# Editing a nanobody against a histidine phosphatase family protein

Target, a histidine phosphatase family protein: MYAVRCTLYDFDPMYRLLPICLFALLAACQETAPPREAVPVAEDSTFLTGTFFVVRHAANYPGFDSTLTPEGQCQAGALARLLRDSAIDKIYFTHFKRSIATADSLRAALHTDTVFFNADSSGESLLYELTRHGDWGKRVLVIGHRPALLPMLRSFKARPPVDSVPENVYDELFTVYKKQDTVLCTVKTY

Starting nanobody, numbered sequentially along the chain: QVQLVESGGGLVQAGGSLRLSCVVSGSVSNRNLMGWYRQAPGKQRELVAAITDEGKTNYVDSVKGRFTISKDNAKKTVYLQMNSLKPEDTADYFCNLKIFGRGSVHVWGQGTQVTVSS

A model of the two together, with the target as the first chain:
Amino acid sequence: MYAVRCTLYDFDPMYRLLPICLFALLAACQETAPPREAVPVAEDSTFLTGTFFVVRHAANYPGFDSTLTPEGQCQAGALARLLRDSAIDKIYFTHFKRSIATADSLRAALHTDTVFFNADSSGESLLYELTRHGDWGKRVLVIGHRPALLPMLRSFKARPPVDSVPENVYDELFTVYKKQDTVLCTVKTY
Amino acid sequence: QVQLVESGGGLVQAGGSLRLSCVVSGSVSNRNLMGWYRQAPGKQRELVAAITDEGKTNYVDSVKGRFTISKDNAKKTVYLQMNSLKPEDTADYFCNLKIFGRGSVHVWGQGTQVTVSS
């Protein structure tokens, strides 16, 4: 509120015996140009829009870069059946065999383009690769690793709907929807 | 601490050109994205163009072929060359910086006004 004239229109002067001023409320409006205020924009609300389907790679054999067990191959098939009608535009996976193999059934069915990314502990490498490839406004399957799942959800500014991903759990699909100021994250098993 | 200062806005006739500059102060690590957004009165702020630390560029469809984002790493400056300006390009233009990674940074400039008269 700018004040150059200290007119107290609705003041009841007879009841306020010593309202020693203060008139700071009505201080003169100085015409110095104020600094331009930054317009509030929700973080990432205008850049990384889209629908992101985030899963852990399917079950794999022990070893550094082993591929899927037969159970894991069945899980990958289930993922493909779940997502075949989801209009997936791209699949992001890591260089590990288990990550690539988790996408095999879906890729065979849809011939979807793929992008390699590093599933780091910050979750931010995924966002960088999405940005670098111009993959906004799209429906993207992301196949990560257990330690990076929740960090990736948090990097979308989503609130993960679970506190942790247990070591033997491979069947959770996290769906992140981002549009404008809205970020929604759900989970279901498949 | 990183700050962004835009300049180069002004009044221009339709069909004309302007070049916006965004000077970055402070340290900027790799894996970053700088971009230009605009906000017309009564509208939400929208992306215009973006450029990564590696030089990959992206544009909103309404400016493709007319606007070019570029950068000069030595001057720590990002540019938006705006050609064939239209009255609907009238807006406040804001520079943005995102640094990806642990403890990521997201910074806005204060903006520069572009007015395109018919």

All structures and binding outcomes here are computed predictions, and none comes from an assay.

## 1. p.Arg31Gly and p.Arg102Lys

With p.Arg31Gly in CDR1 and p.Arg102Lys in CDR3, the candidate is predicted to bind far worse than the starting design, our initial reference. Binder Arg31 hydrogen-bonds to target Ser125 and lies against target Tyr128, whereas glycine only grazes that ring. Lys102 loses a faint contact with target Ser122, and binder Asp53 loses its hydrogen bond to Tyr128. Reduced contact with the tyrosine may outweigh the contacts gained elsewhere.

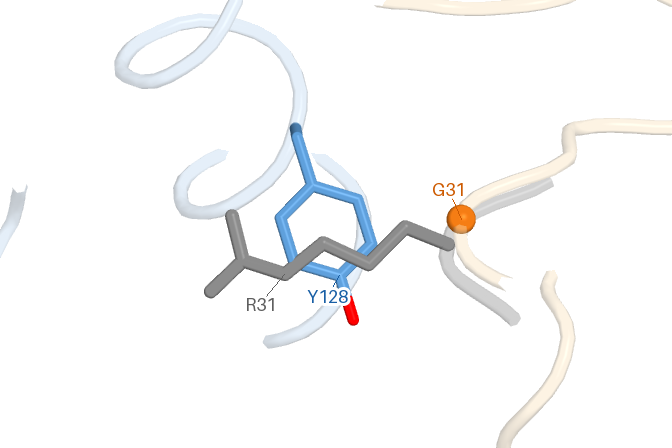
p.Arg31Gly beside target Tyr128, with the old binder laid onto the new pose, the old side chain gray, the new residue orange and the target blue. These views use one predicted model apiece and draw its polar contacts as dashes; the description keeps to bonds found in a majority of the models.

## 2. p.Arg31Leu and p.Arg102Val

The edits p.Arg31Leu and p.Arg102Val give a predicted loss. Leu31 still rests on target Tyr128 but cannot hydrogen-bond to target Ser125, while Val102 keeps the light touch on target Ser122. The loss is milder than in the first candidate, perhaps because leucine covers the ring, although position 102 differs too.

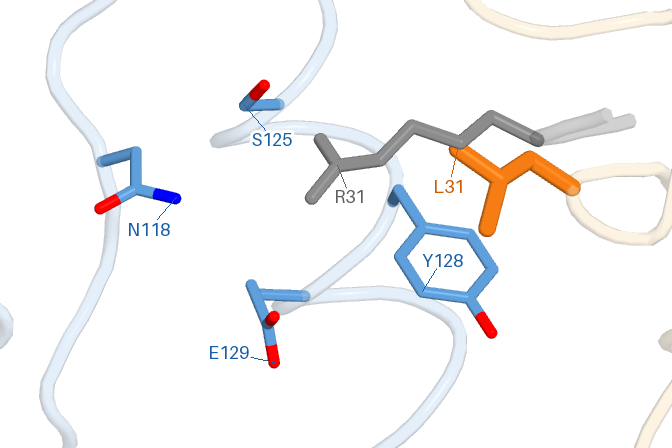
p.Arg31Leu among target Asn118, Ser125, Tyr128 and Glu129.

## 3. p.Arg31Val and p.Asn58Tyr

Combining p.Arg31Val with p.Asn58Tyr in CDR2 brings a large predicted loss. In the reference, Arg31 reaches target Ser125 and Tyr128, and Asn58 sits against target Trp136. The candidate cannot be placed reliably, so its contacts are unknown. Valine may be too short, or tyrosine too bulky beside the tryptophan.

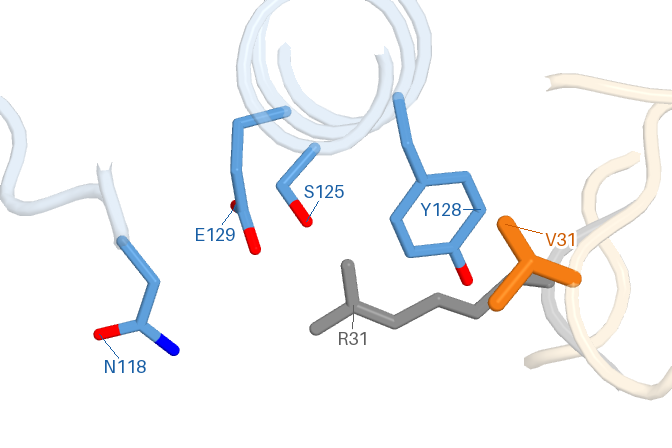
p.Arg31Val laid onto the reference pose, near target Ser125 and Tyr128.

## 4. p.Asn32Asp and p.Glu54Tyr

The candidate carrying p.Asn32Asp in CDR1 and p.Glu54Tyr in CDR2 is predicted to bind far worse. Before the edits, Asn32 just brushes target Tyr128 and Glu54 forms a salt bridge with target Arg132. Afterwards, no dependable binding geometry emerges. Removing the acid opposite the arginine is a plausible cause, but the new charge at position 32 could also matter.

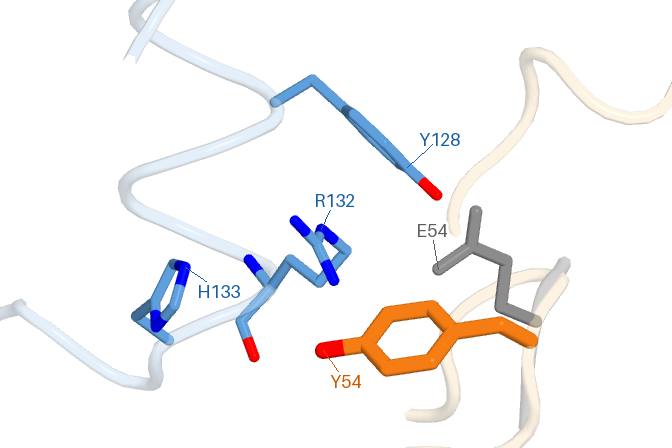
p.Glu54Tyr laid onto the reference pose, with target Tyr128, Arg132 and His133.

## 5. p.Leu33Val and p.Phe100Leu

A large predicted loss follows p.Leu33Val in CDR1 and p.Phe100Leu in CDR3. In the reference, Leu33 fits against target Phe47 and Thr131, while Phe100 covers target Leu127, Tyr128 and Thr131. Both replacements are hydrophobic but smaller, and the candidate's placement is uncertain. This suggests that the largely nonpolar patch needs side chains of suitable size and shape as well as hydrophobicity.

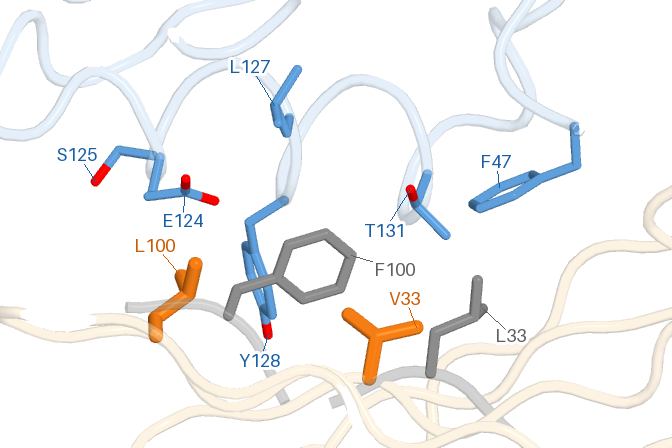
p.Phe100Leu and p.Leu33Val with target Phe47, Leu127, Tyr128 and Thr131.

## 6. p.Leu33Asn and p.Asn58Tyr

Together, p.Leu33Asn and p.Asn58Tyr make predicted binding far worse. Again there is no trustworthy pose to inspect. Asparagine puts a polar amide where leucine meets target Phe47 and Thr131, probably a poor match. Tyr58, replacing the asparagine beside target Trp136, now appears in two large losses, though never alone.

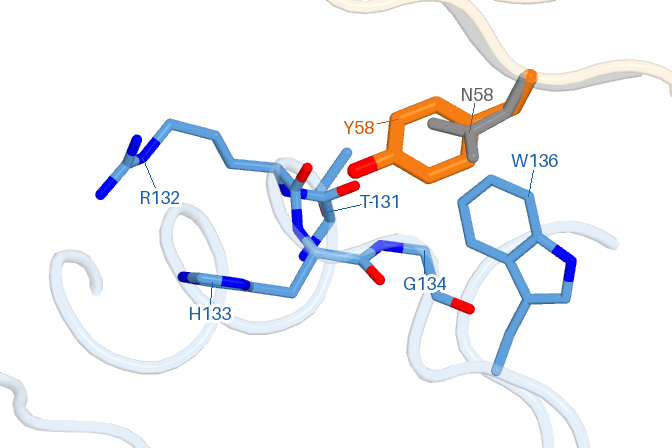
p.Asn58Tyr laid onto the reference pose, near target Thr131, Arg132, His133, Gly134 and Trp136.

## 7. p.Thr52Ser and p.Gly103Ser

With p.Thr52Ser in CDR2 and p.Gly103Ser in CDR3, the nanobody is predicted to bind better. Thr52 skims target Arg132, and Ser52 skims target Thr131 as well. Position 103 has no lasting contact in either design.

The clearer changes lie elsewhere. Binder Lys98 gains contact with target Thr46, and the backbone of binder Gly101 hydrogen-bonds to target Glu124, so the loops may settle more favorably. Binder Arg31 loses its bond to target Ser125, which therefore seems dispensable. Both edits carry forward in the new reference.

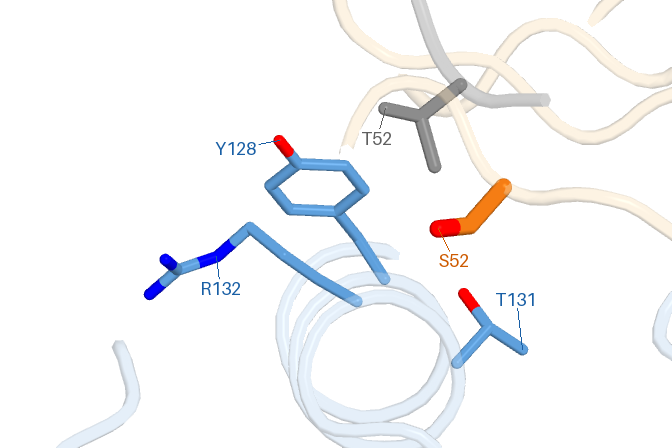
p.Thr52Ser near target Tyr128, Thr131 and Arg132.

## 8. p.Lys98Gln and p.Gly101Ala

The CDR3 edits p.Lys98Gln and p.Gly101Ala produce a large predicted loss. Lys98 contacts target Ser45 and Thr46 and forms a salt bridge with target Glu124, whereas neutral Gln98 holds no stable contact. Ala101 lacks glycine's backbone bond to Glu124 and merely grazes target Ser122. The binder shifts, and its Ala50 leaves target Phe47. Glu124 looks like an anchor, but both edits disturb it, so their effects cannot be separated.

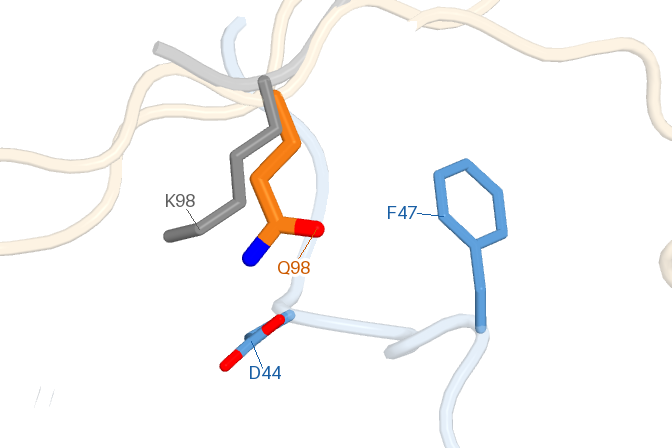
p.Lys98Gln with target Asp44 and Phe47, the old binder laid onto the new pose.

## 9. p.Thr57Ala and p.Ile99Thr

This candidate, with p.Thr57Ala in CDR2 and p.Ile99Thr in CDR3, is predicted to bind far worse. Ala57 drops a marginal contact with target Trp136, and position 99 stays at the fringe of target Glu124. These contacts hardly explain the outcome. However, binder Leu33 and Lys98 leave target Thr46, and binder Gly101 loses its bond to Glu124, hinting that the replaced residues support loop shape.

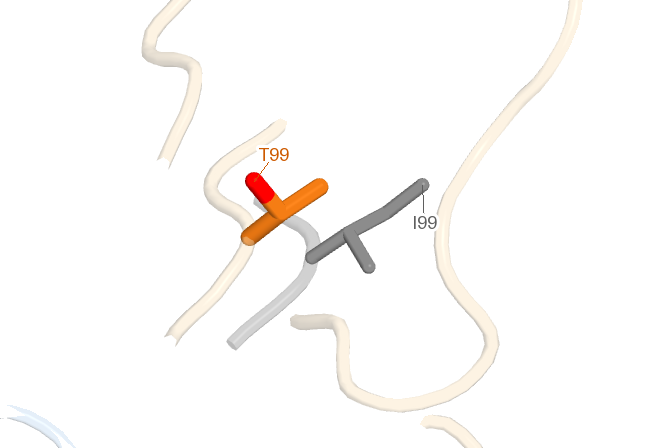
p.Ile99Thr, with no target residue close enough to be drawn.

## 10. p.Lys56Ala and p.Ser104Leu

Pairing p.Lys56Ala in CDR2 with p.Ser104Leu in CDR3 gives a large predicted loss. The long Lys56 side chain lies along target His133, Gly134 and Trp136, a region alanine scarcely reaches. Ser104 lightly touches target Glu124, but Leu104 settles on target Phe47 in a shifted pose, while binder Tyr37 and Ala50 lose that ring. Either the shortened side chain or competition for Phe47 could drive the rearrangement.

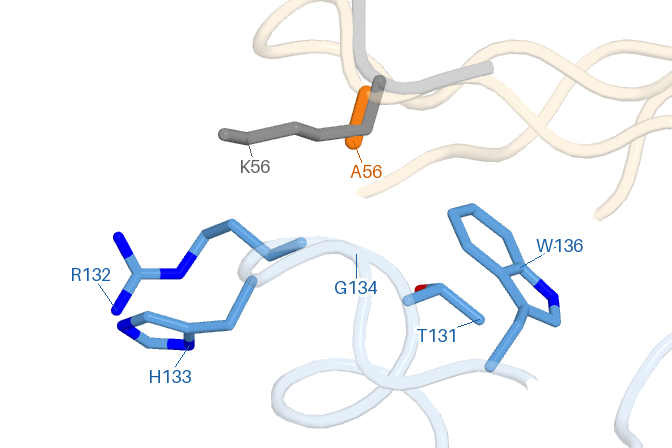
p.Lys56Ala beside target Thr131, Arg132, His133, Gly134 and Trp136.

## 11. p.Ala50Val and p.Ser104Tyr

Predicted binding is far worse with p.Ala50Val in CDR2 and p.Ser104Tyr. Ala50 sits against target Phe47, whereas Val50 meets target Thr131 and Trp136. Tyr104 makes only glancing contact with target Asp44 and Glu124. The binder moves, and its Leu33 trades target Thr46 and Phe47 for Tyr128 and Arg132. Extra bulk at either edited site may prevent the original fit.

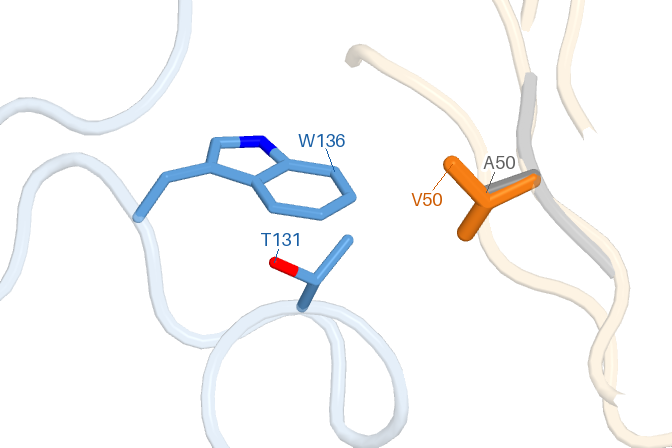
p.Ala50Val with target Thr131 and Trp136, the old binder laid onto the new pose.

## 12. p.Asp53Tyr and p.Val105Thr

The edits p.Asp53Tyr in CDR2 and p.Val105Thr in CDR3 yield a predicted gain. Asp53 touches and hydrogen-bonds to target Tyr128, yet Tyr53 has no persistent target contact, and neither does the old or new residue at 105.

The benefit is presumably indirect. The backbone of binder Arg102 gains a hydrogen bond to target Ser122, and framework Trp108 comes against target Glu43. Binder Glu54 loses its salt bridge with target Arg132, but rests against that residue and hydrogen-bonds to Tyr128. This candidate becomes the reference, keeping both edits.

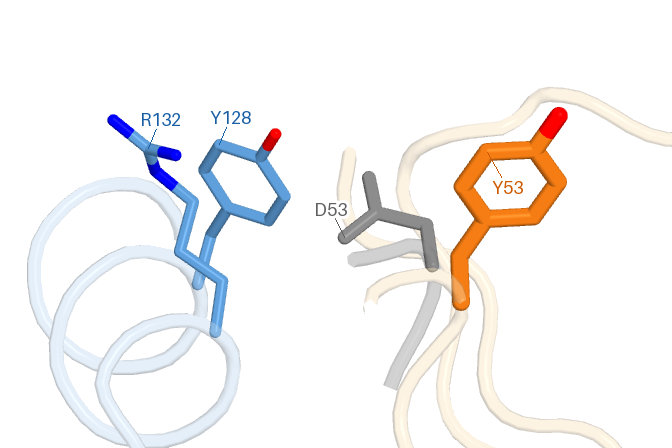
p.Asp53Tyr near target Tyr128 and Arg132.

## 13. p.Glu54Phe and p.Ser104Arg

Introducing p.Glu54Phe and p.Ser104Arg leads to a large predicted loss. In the reference, Glu54 hydrogen-bonds to target Tyr128 and Ser104 to target Asp44. The candidate has no reliable placement. Phenylalanine cannot supply glutamate's hydrogen bond, and arginine may be too large for position 104 despite the acidic target surface nearby. Both aromatic replacements of Glu54 accompany large losses, each with a partner edit.

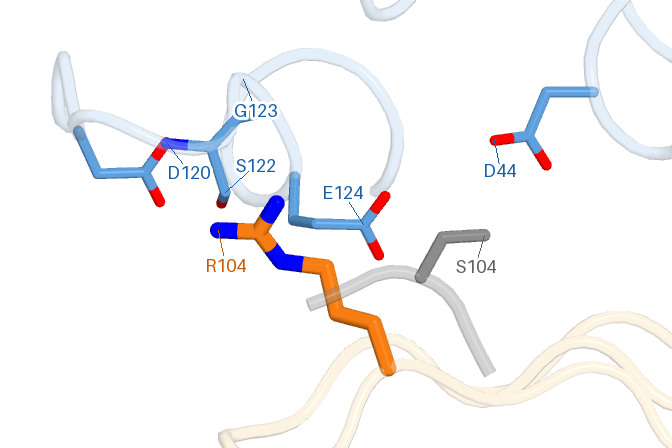
p.Ser104Arg laid onto the reference pose, near target Asp44, Asp120, Ser122 and Glu124.

## 14. p.Asn58His and p.Ser104Asp

With p.Asn58His and p.Ser104Asp, predicted binding is about unchanged. His58 preserves asparagine's contact with target Trp136. In place of serine's bond to target Asp44, Asp104 forms a salt bridge with target Lys157 but sits near the like charge of target Glu124. Binder Lys56 also leaves Trp136, and binder Arg102 loses its bond to target Ser122. These effects may cancel, and neither edit is kept.

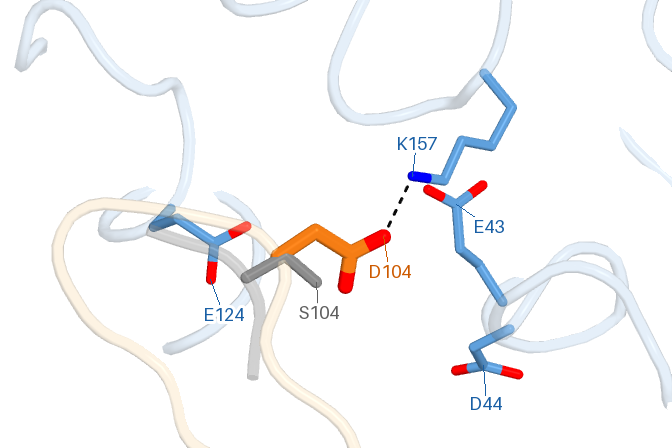
p.Ser104Asp among target Glu43, Asp44, Glu124 and Lys157.

## 15. p.Asn58Thr and p.Gly101Arg

The candidate with p.Asn58Thr and p.Gly101Arg is predicted to bind far worse. In the reference, Asn58 meets target Trp136 and the Gly101 backbone bonds to target Glu124. The new pose is too uncertain to read. Arginine might seem suited to a glutamate, but the loop may depend on glycine's small size and flexibility. Branched threonine could also fit Trp136 poorly.

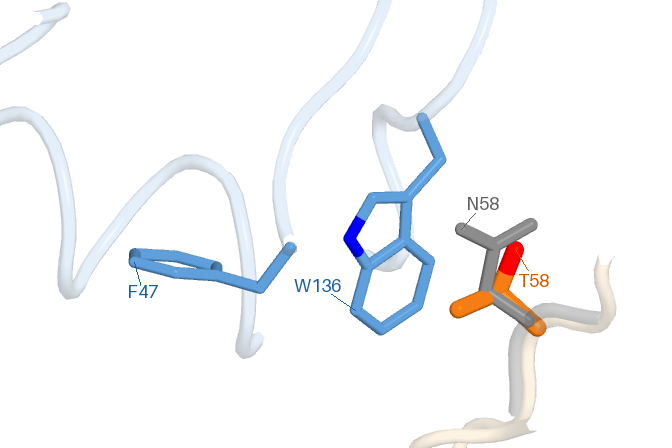
p.Asn58Thr laid onto the reference pose, with target Phe47 and Trp136.

## The resulting design and what the target wants

The best design is candidate 12, which carries p.Thr52Ser, p.Asp53Tyr, p.Gly103Ser and p.Val105Thr. It is predicted to bind far better than the start, with a confidently modelled interface.

Its sequence: QVQLVESGGGLVQAGGSLRLSCVVSGSVSNRNLMGWYRQAPGKQRELVAAISYEGKTNYVDSVKGRFTISKDNAKKTVYLQMNSLKPEDTADYFCNLKIFGRSSTHVWGQGTQVTVSS

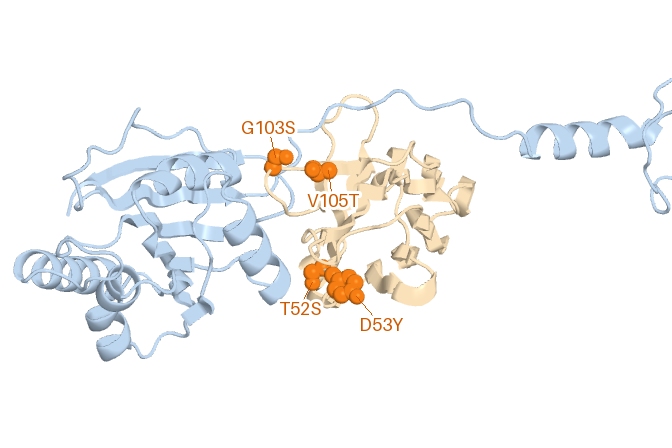
The whole final complex, with the target pale blue, the binder pale orange and the side chains that differ from the start as orange spheres.

The predictions favor a hydrophobic center, with binder Leu33 and Phe100 covering target Phe47, Leu127, Tyr128 and Thr131. Around it, they favor a long side chain at binder position 31 against Tyr128, and glutamate at 54 beside target Tyr128 and Arg132. Target Trp136 is well served by the long binder Lys56 and by asparagine, or perhaps histidine, at 58.

The target's acidic residues favor precisely placed polar partners. Binder Lys98 and the Gly101 backbone engage target Glu124, while binder Ser104 and His106 hydrogen-bond to target Asp44. The nanobody framework contributes too: Leu47 meets target Phe47, Arg45 and Trp108 meet target Val41, and Asp92 pairs with target Arg36.

Because all edits come in pairs, advice on single positions remains an inference. The predictions discourage shrinking the hydrophobic center, neutralizing Lys98, replacing Gly101, placing aromatics at 54, or putting much bulk at 50 or 104. Both predicted gains come from edits whose new side chains make little or no target contact, though the loss with edits at 57 and 99 shows that such peripheral positions can also be sensitive.